# Fitting a helical minibinder to a strand-rich surface

How can a helix satisfy a surface that mixes oily side chains, charged groups and exposed backbone? Covering nonpolar atoms is generally favorable, but each polar group stripped of water needs a new partner. A DUF859 domain-containing protein from Streptococcus pneumoniae poses this problem to a 64-residue minibinder made of two helices and a connecting loop.

Target sequence: MTKFINSSGSLHLNIYIEQVSQDIANNSSRVSWKATVDRDGAYRTYTYGNISNLSVWLNGSSVHSSHPNFDTSGQEFTLASGEVTIPHSGDGTKTFAVWASVGPKQRSTWKHYRVSKLYSFKHSSI

Starting binder: QSLYDMREELEEMMEDYREMEKMFEEMLESGDPLLSEDGAKDIMRQLNRMRKRLDAMEEALAQQ

Predicted starting complex, target first:
């Protein structure tokens, strides 16, 4: 499981990526993703319901767009999660871009996004 | 959401795209032994998909 973090002040956007299974016949993997937020220290709770904007892109394509409520009390709070099938490259390996952002729909300086690589090994040889 | 917020978000996404493009180019140039020719082609396809989507967003904002 790989965790990517981006911070703005005391607020963190966390993206978790895990290859949960392989499909050798189709040269693909089932990949789970989870987006969370947390804060340094304990602050007053703020809820950003219908004013938030969460976007997640994997492998160059959007896999999620929503307006979740979230809590800034300092405990890690799950914004959304899901699974997606990602095809491997021709050699059976895969490296793909992970990008995500979250923030209020209106102007905000704390929108976060992250671009990185996730290197997945090809199917196992069982 | 205001057009102003959407343009600001697009600019941030374009900056991230450029950083990712640079990271992949450096990976290709370094001769990473784990990166095959098929892997390199796949990375280029990912970059192309992201660029096309960002261009489409930019065009849509320009029409508003």
């Amino acid at each position: 499981m790989t965790k990517f973090i981006n911070s703005s002040g005391s607020l963190h956007l966390n993206i978790y990526i895990e290859q949960v299974s392989q499909d050798i016949a189709n040269n693909s993997s089932r990949v789970s993703w989870k987006a969370t937020v947390d804060r340094d220290g304990a602050y007053r709770t703020y809820t950003y319901g219908n004013i938030s904007n969460l976007s997640v892109w994997l492998n160059g394509s959007s896999v999620h767009s929503s307006h979740p409520n979230f809590d800034t009390s300092g405990q890690e709070f799950t914004l959304a999660s899901g699974e997606v099938t990602i095809p491997h490259s021709g050699d059976g390996t895969k490296t793909f871009a992970v990008w995500a952002s979250v923030g209020p729909k209106q102007r905000s300086t704390w929108k976060h996004y992250r671009v990185s690589k996730l290197y997945s090994f090809k199917h196992s040889s069982i | 959401q205001s057009l102003y917020d959407m343009r600001e978000e697009l600019e941030e996404m374009m900056e991230d795209y450029r950083e990712m493009e640079k990271m992949f180019e450096e990976m290709l140039e370094s001769g990473d032994p784990l990166l095959s020719e098929d892997g390199a082609k796949d990375i280029m396809r990912q970059l192309n998909r992201m660029r096309k989507r960002l261009d489409a967003m930019e065009e849509a904002l320009a029409q508003q």

Every structure and binding outcome here is computed rather than measured. Each step makes replacements in the best binder so far, called the reference, and is judged against it.

## Step 1. Glu15Gln + Met20Leu + Asp38Ser

In the binder's first helix, Glu15 has no lasting partner and Met20 rests on target Ala97. In the second, Asp38 meets target Gly90 and Asp91.

Binding-wise, the variant is predicted to be greatly improved, and it becomes the reference.

Leu20 spreads across target Ala97, Trp99, Ser116 and Lys117, while Ser38 keeps a hydrogen bond to the Asp91 backbone. Broader packing and less repulsion between acids may both contribute.

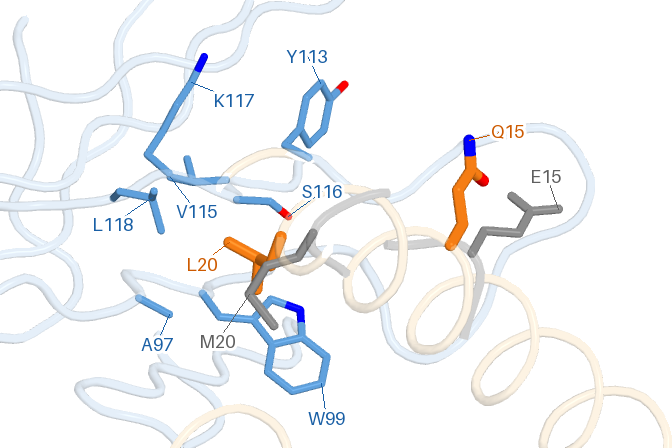
Met20Leu and Glu15Gln with target Ala97, Trp99 and Ser116; old side chains are gray, new ones orange and target residues blue. In every panel, a dashed line is a polar contact in that particular model; only those that persist from model to model count as bonds in the text.

## Step 2. Glu19Asn + Met23Gln

Binder Glu19 grazes target Ser116, and Met23 lies along target Ser116, Lys117 and Leu118.

Per the model, the pair probably enhances recognition substantially, and both replacements are kept.

Asn19 hydrogen-bonds to target Ser116, and Gln23 to the backbone of Ser116 and Leu118. Amides both donate and accept hydrogen bonds, which plausibly suits this exposed strand.

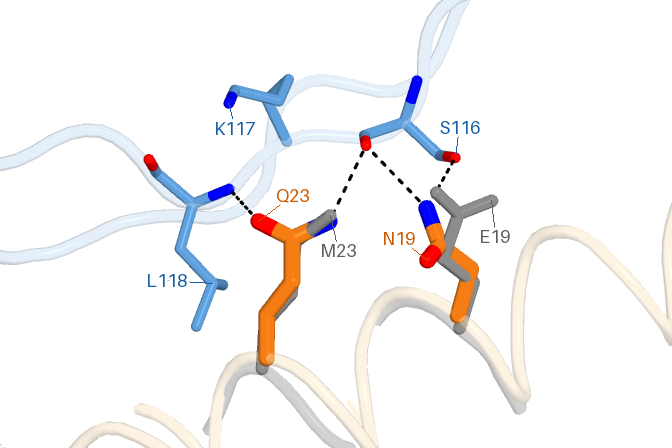
Met23Gln and Glu19Asn beside target Ser116, Lys117 and Leu118.

## Step 3. Glu9Arg + Arg49Lys

Binder Glu9 brushes target His112, while Arg49 hydrogen-bonds to the backbone of target Asn59.

The variant's predicted affinity is lower than that of the reference, which stands.

Arg9 settles against target His112, but Lys49 trades the hydrogen bond for contact with target Gly60. Binder Glu12 also loses its salt bridge to target Arg107. Either loss could matter.

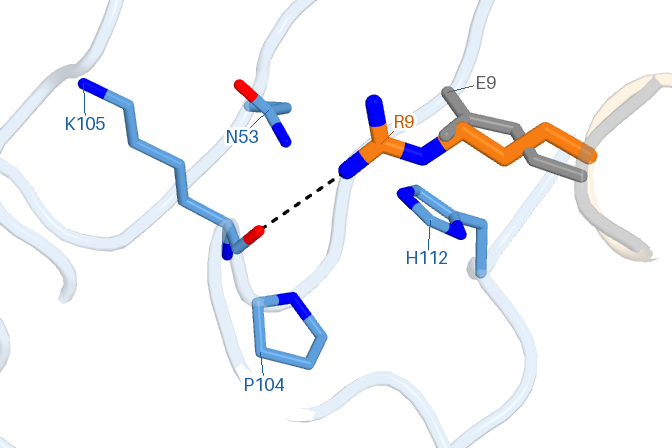
Glu9Arg with target Asn53, Lys105 and His112.

## Step 4. Glu9Arg + Ser38Glu

Binder Glu9 skims target His112, and Ser38 lightly meets the target's Ser89–Asp91 loop.

The prediction: a much worse binder.

Arg9 again contacts His112. Glu38 hydrogen-bonds to the loop backbone but brings its charge near target Asp91, and binder Asn19 loses its backbone bond to target Ser116. Repulsion in this pose may contribute, though neither replacement is isolated.

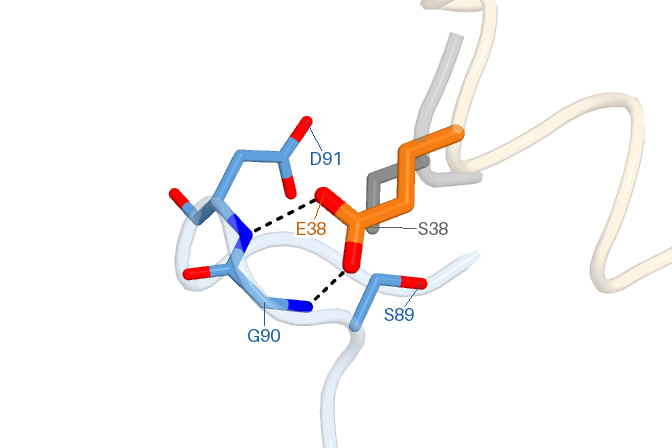
Ser38Glu beside target Ser89, Gly90 and Asp91.

## Step 5. Glu12Gln + Leu20Phe + Ser36Ala

Binder Glu12 forms salt bridges with target Arg107 and Arg114, Leu20 covers target Ala97 and Ser116–Leu118, and Ser36 hydrogen-bonds to target Asp91.

The combination appears strongly detrimental to modelled binding.

Gln12 gives up the salt bridges and Ala36 the hydrogen bond. Phe20 additionally reaches target Val98 and Trp99, and the binder shifts. Wider contact apparently cannot offset the polar losses.

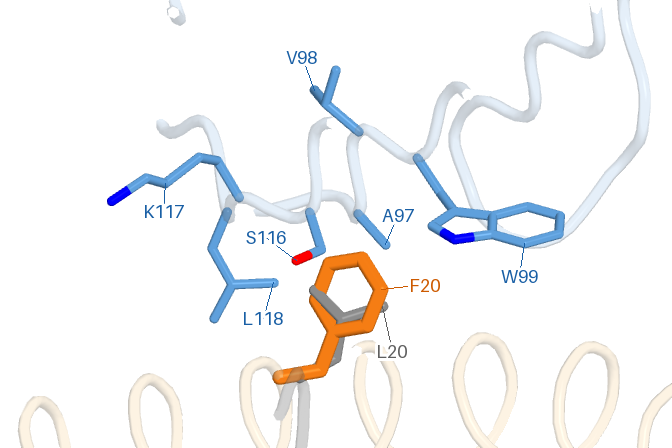
Leu20Phe among target Ala97, Val98, Trp99 and Leu118.

## Step 6. Glu12Lys + Gln15Leu + Asp16Glu

Binder Glu12 and Asp16 both pair with target Arg114, and Asp16 hydrogen-bonds to target Trp99. Gln15 has no regular partner.

By prediction, this set strongly disfavors complex formation.

No reliable arrangement emerges, so new contacts are unknown. Placing lysine near the target's arginines is a plausible cause.

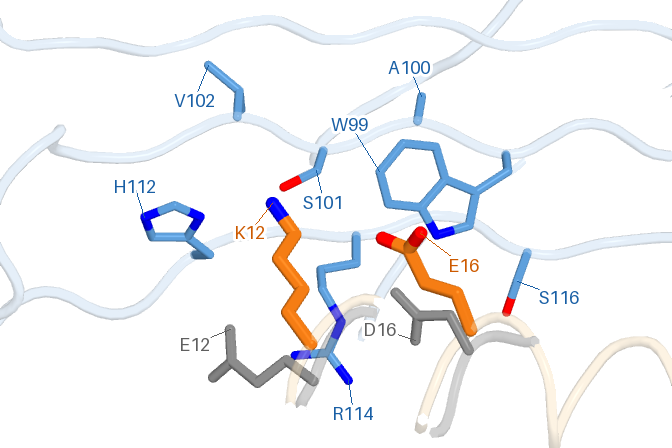
Asp16Glu and Glu12Lys laid onto the reference pose, near target Trp99 and Arg114.

## Step 7. Glu12Lys + Gln46Asn

Binder Glu12 pairs with the target's arginines. Gln46 hydrogen-bonds to target Asn59 and the backbone of Thr95 and Ala97.

Binding-wise, the variant is computed to be severely impaired.

The binder cannot be placed with confidence. Charge reversal is again suspect, and the shorter asparagine may fall short of the strand.

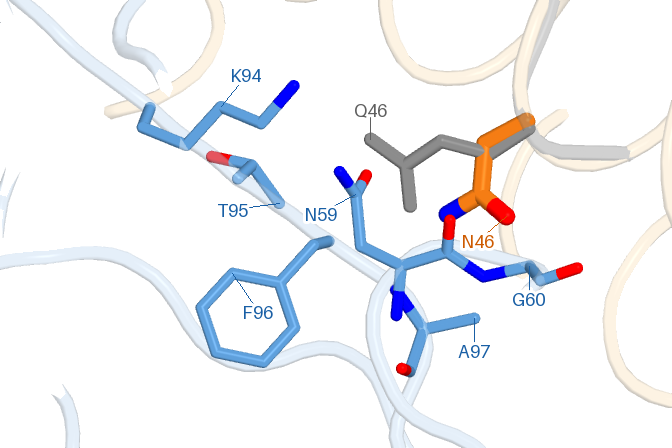
Gln46Asn with target Asn59, Thr95 and Ala97.

## Step 8. Asp5Glu + Glu9Arg + Ile43Val

Binder Asp5 contacts target Arg107, Glu9 grazes target His112, and Ile43 rests on target Thr95 and Leu118.

Per the model, the trio probably enhances recognition, and it becomes the reference.

Arg9 hydrogen-bonds to target Ser101 and lies against His112, while binder Gln15 gains a bond to target Arg114. Glu5 makes little contact, and Val43 retains target Thr95. The new bonds may help, but Arg9 also featured in steps 3 and 4, so any benefit seems to depend on context.

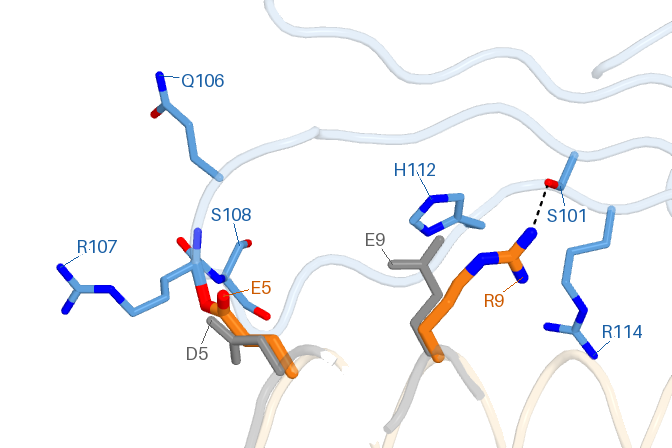
Glu9Arg and Asp5Glu with target Ser101, Arg107 and His112.

## Step 9. Glu12Tyr + Leu20Gln + Ser38Thr

Binder Glu12 pairs with target Arg114, Leu20 covers the target's Ala97 patch, and Ser38 hydrogen-bonds to the backbone of target Gly90.

Seemingly, modelled affinity is far lower than that of the reference.

The pose is uncertain. Losing an acid and making a packing residue polar could both be costly.

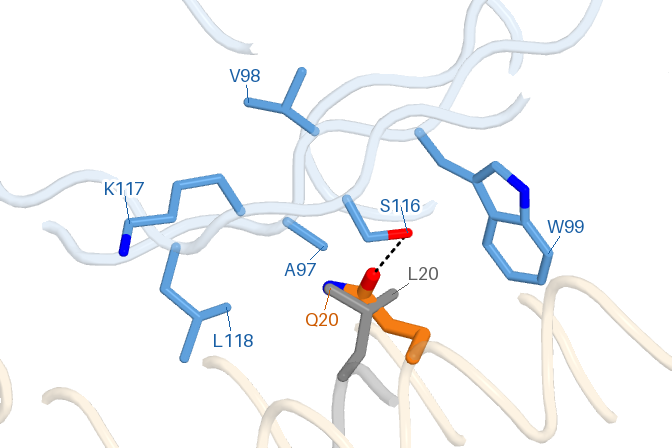
Leu20Gln with target Ala97, Trp99 and Leu118.

## Step 10. Phe24Ile + Met50Ser

Binder Phe24 just reaches target Leu118, while Met50 nestles against target Trp57, Gly60 and Trp99.

The computed verdict: a far worse binder.

Ile24 remains peripheral. Ser50 hydrogen-bonds to the target's Gly60 backbone but leaves both tryptophans, and several first-helix hydrogen bonds to the target disappear. Serine is probably too small and polar for this aromatic patch.

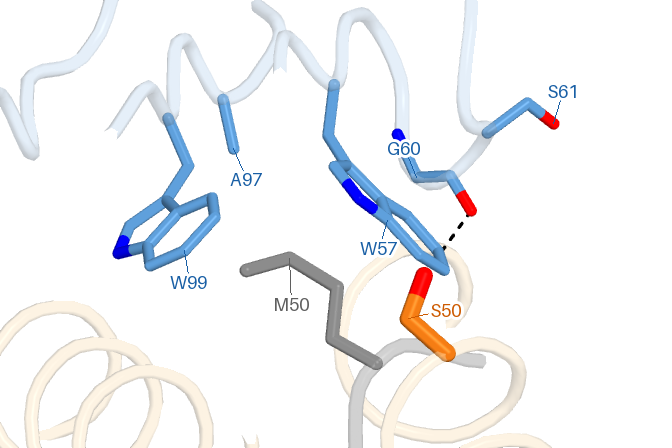
Met50Ser with target Trp57, Gly60 and Trp99.

## Step 11. Glu5Trp + Leu20Asn + Gln46Ser

Binder Glu5 skims target Ser108, Leu20 sits over target Ala97 and Ser116–Leu118, and Gln46 bonds to target Asn59, Thr95 and Ala97.

These replacements appear highly detrimental to predicted binding.

Trp5 meets target Arg107 and Asn20 hydrogen-bonds to target Trp99, but Ser46 holds no stable contact. Reduced packing at 20 and lost bonds at 46 likely outweigh the gains.

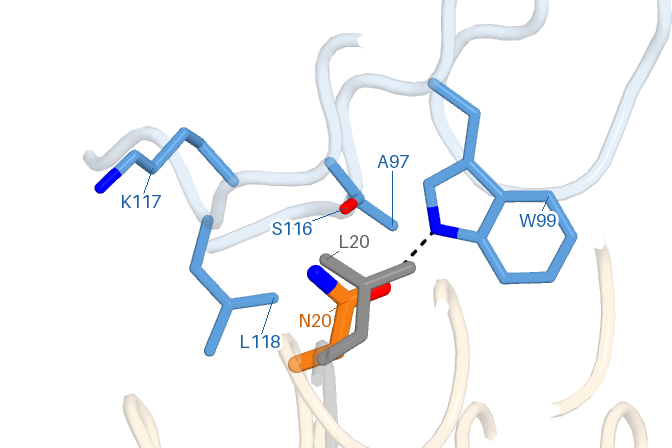
Leu20Asn near target Ala97, Trp99 and Leu118.

## Step 12. Glu5Trp + Phe24Trp + Gln46Val

Binder Glu5 and Phe24 only brush target Ser108 and Leu118, respectively, whereas Gln46 bonds to the target's Thr95–Ala97 strand.

In the model, this set likely disfavors complex formation heavily.

No dependable pose results. Valine's side chain cannot hydrogen-bond, and the bulky tryptophans may add strain.

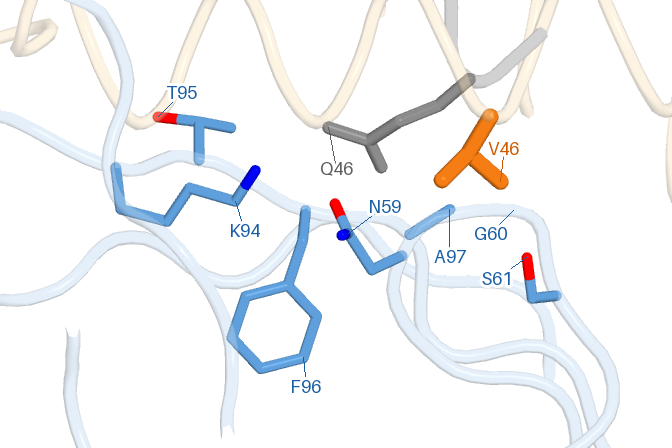
Gln46Val laid onto the reference pose, near target Asn59, Thr95 and Ala97.

## Step 13. Leu34Ile + Met50Lys + Arg53His

Binder Leu34 touches target Ser120, Met50 contacts target Trp57 and Trp99, and Arg53 leans on that same Trp57.

Binding-wise, the variant is expected to be impaired.

Ile34 and His53 keep those partners, but Lys50 scarcely reaches the tryptophans. Lost nonpolar packing is the likeliest explanation.

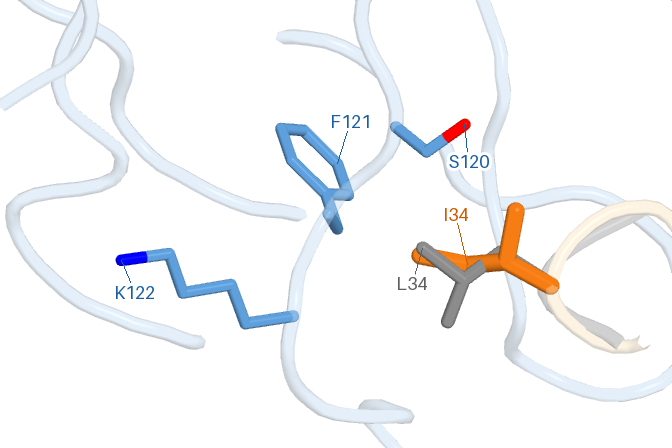
Leu34Ile beside target Ser120, Phe121 and Lys122.

## Step 14. Gln15Ser + Leu34Ile + Ser38Glu

Binder Gln15 hydrogen-bonds to target Arg114, Leu34 meets target Ser120, and Ser38 bonds to the target's Gly90 backbone.

Per the model, recognition probably stays about the same, and the reference is retained.

Ser15 loses the bond, Ile34 keeps its partner, and Glu38 lies against target Asp91. These positions seem tolerant, so an acid at 38 is unlikely to explain step 4 alone.

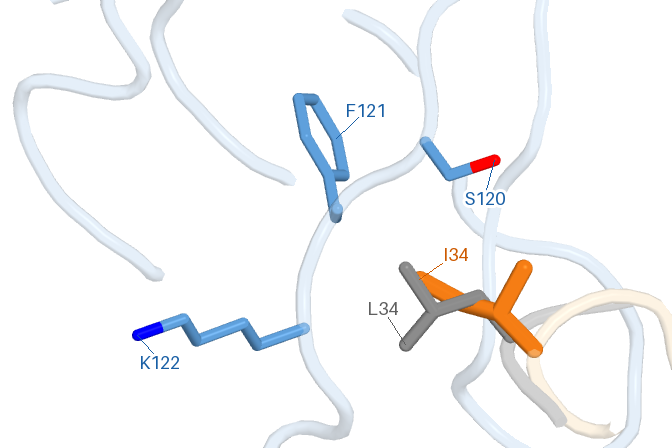
Leu34Ile with target Ser120 through Lys122.

## Step 15. Gly39Glu + Gln46Val + Met50Gln

Binder Gly39 grazes target Ser89 and Thr93, Gln46 bonds to the target backbone, and Met50 covers target Trp57 and Trp99.

Predicted affinity falls far below that of the reference.

Placement is unreliable, perhaps because the second helix loses hydrogen bonding and nonpolar packing together.

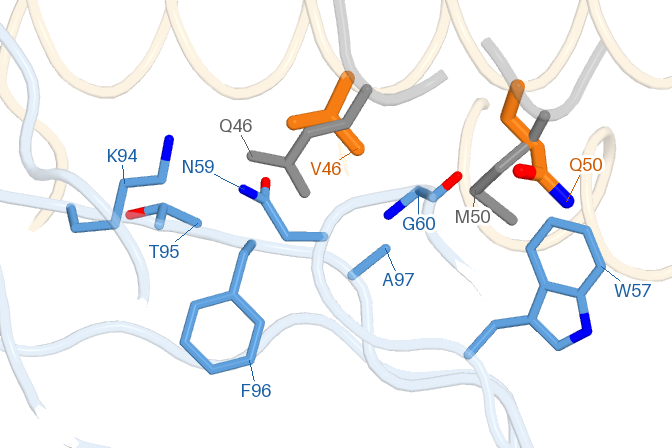
Gln46Val and Met50Gln with target Trp57, Asn59 and Thr95.

## Step 16. Glu5Asn + Gln23Met

Binder Glu5 hardly meets target Ser108, while Gln23 hydrogen-bonds to the backbone of target Ser116 and Leu118.

The modelled result: a much worse binder.

No trustworthy pose is found. Methionine cannot reproduce the amide's bonds, a reading consistent with step 2.

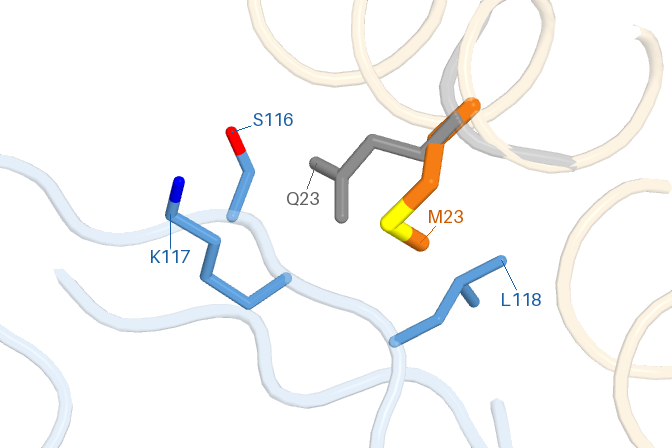
Gln23Met laid onto the reference pose, beside target Ser116, Lys117 and Leu118.

## Step 17. Gln23Lys + Gln46Met

Both binder glutamines bond to target backbone, Gln23 at Ser116 and Leu118, and Gln46 at Thr95 and Ala97.

The pair appears severely detrimental to computed binding.

The geometry is unresolved. Both amides are gone, and Lys23 may also repel target Lys117.

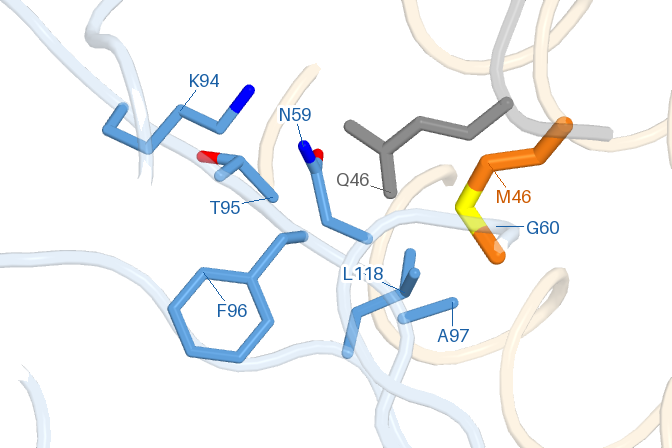
Gln46Met laid onto the reference pose, near target Asn59, Thr95 and Ala97.

## What this target wants from a binder

The best design comes from step 8 and carries the replacements of steps 1, 2 and 8. It is predicted to bind far better than the start, with a confidently modelled interface.

Final binder: QSLYEMRERLEEMMQDYRNLEKQFEEMLESGDPLLSESGAKDVMRQLNRMRKRLDAMEEALAQQ

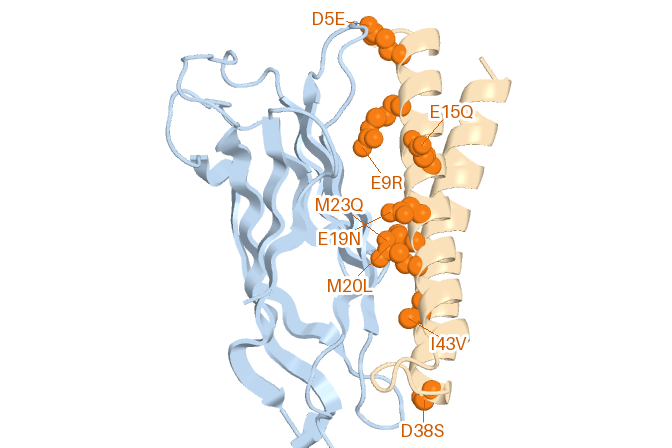
The final complex, with the target pale blue, the binder pale orange and side chains differing from the start as orange spheres.

Because replacements always come in groups, individual roles remain inferences. The predictions favor binder amides facing the target's strand backbone: Asn19 and Gln23 along Ser116–Leu118, and Gln46 at Thr95 and Ala97. They favor nonpolar packing, with binder Leu20 over target Ala97 and Met50 against target Trp57 and Trp99. They also favor the binder acids Glu12 and Asp16 beside target Arg114.

Binder Arg9 fits in some combinations, serine suits position 38, and positions 15, 34 and 38 allow some variation. The designs predicted to fare poorly suggest what to avoid: removing the acid at 12, putting polar or bulky aromatic residues at 20, making 50 polar or charged, and giving up glutamine at 23 or 46.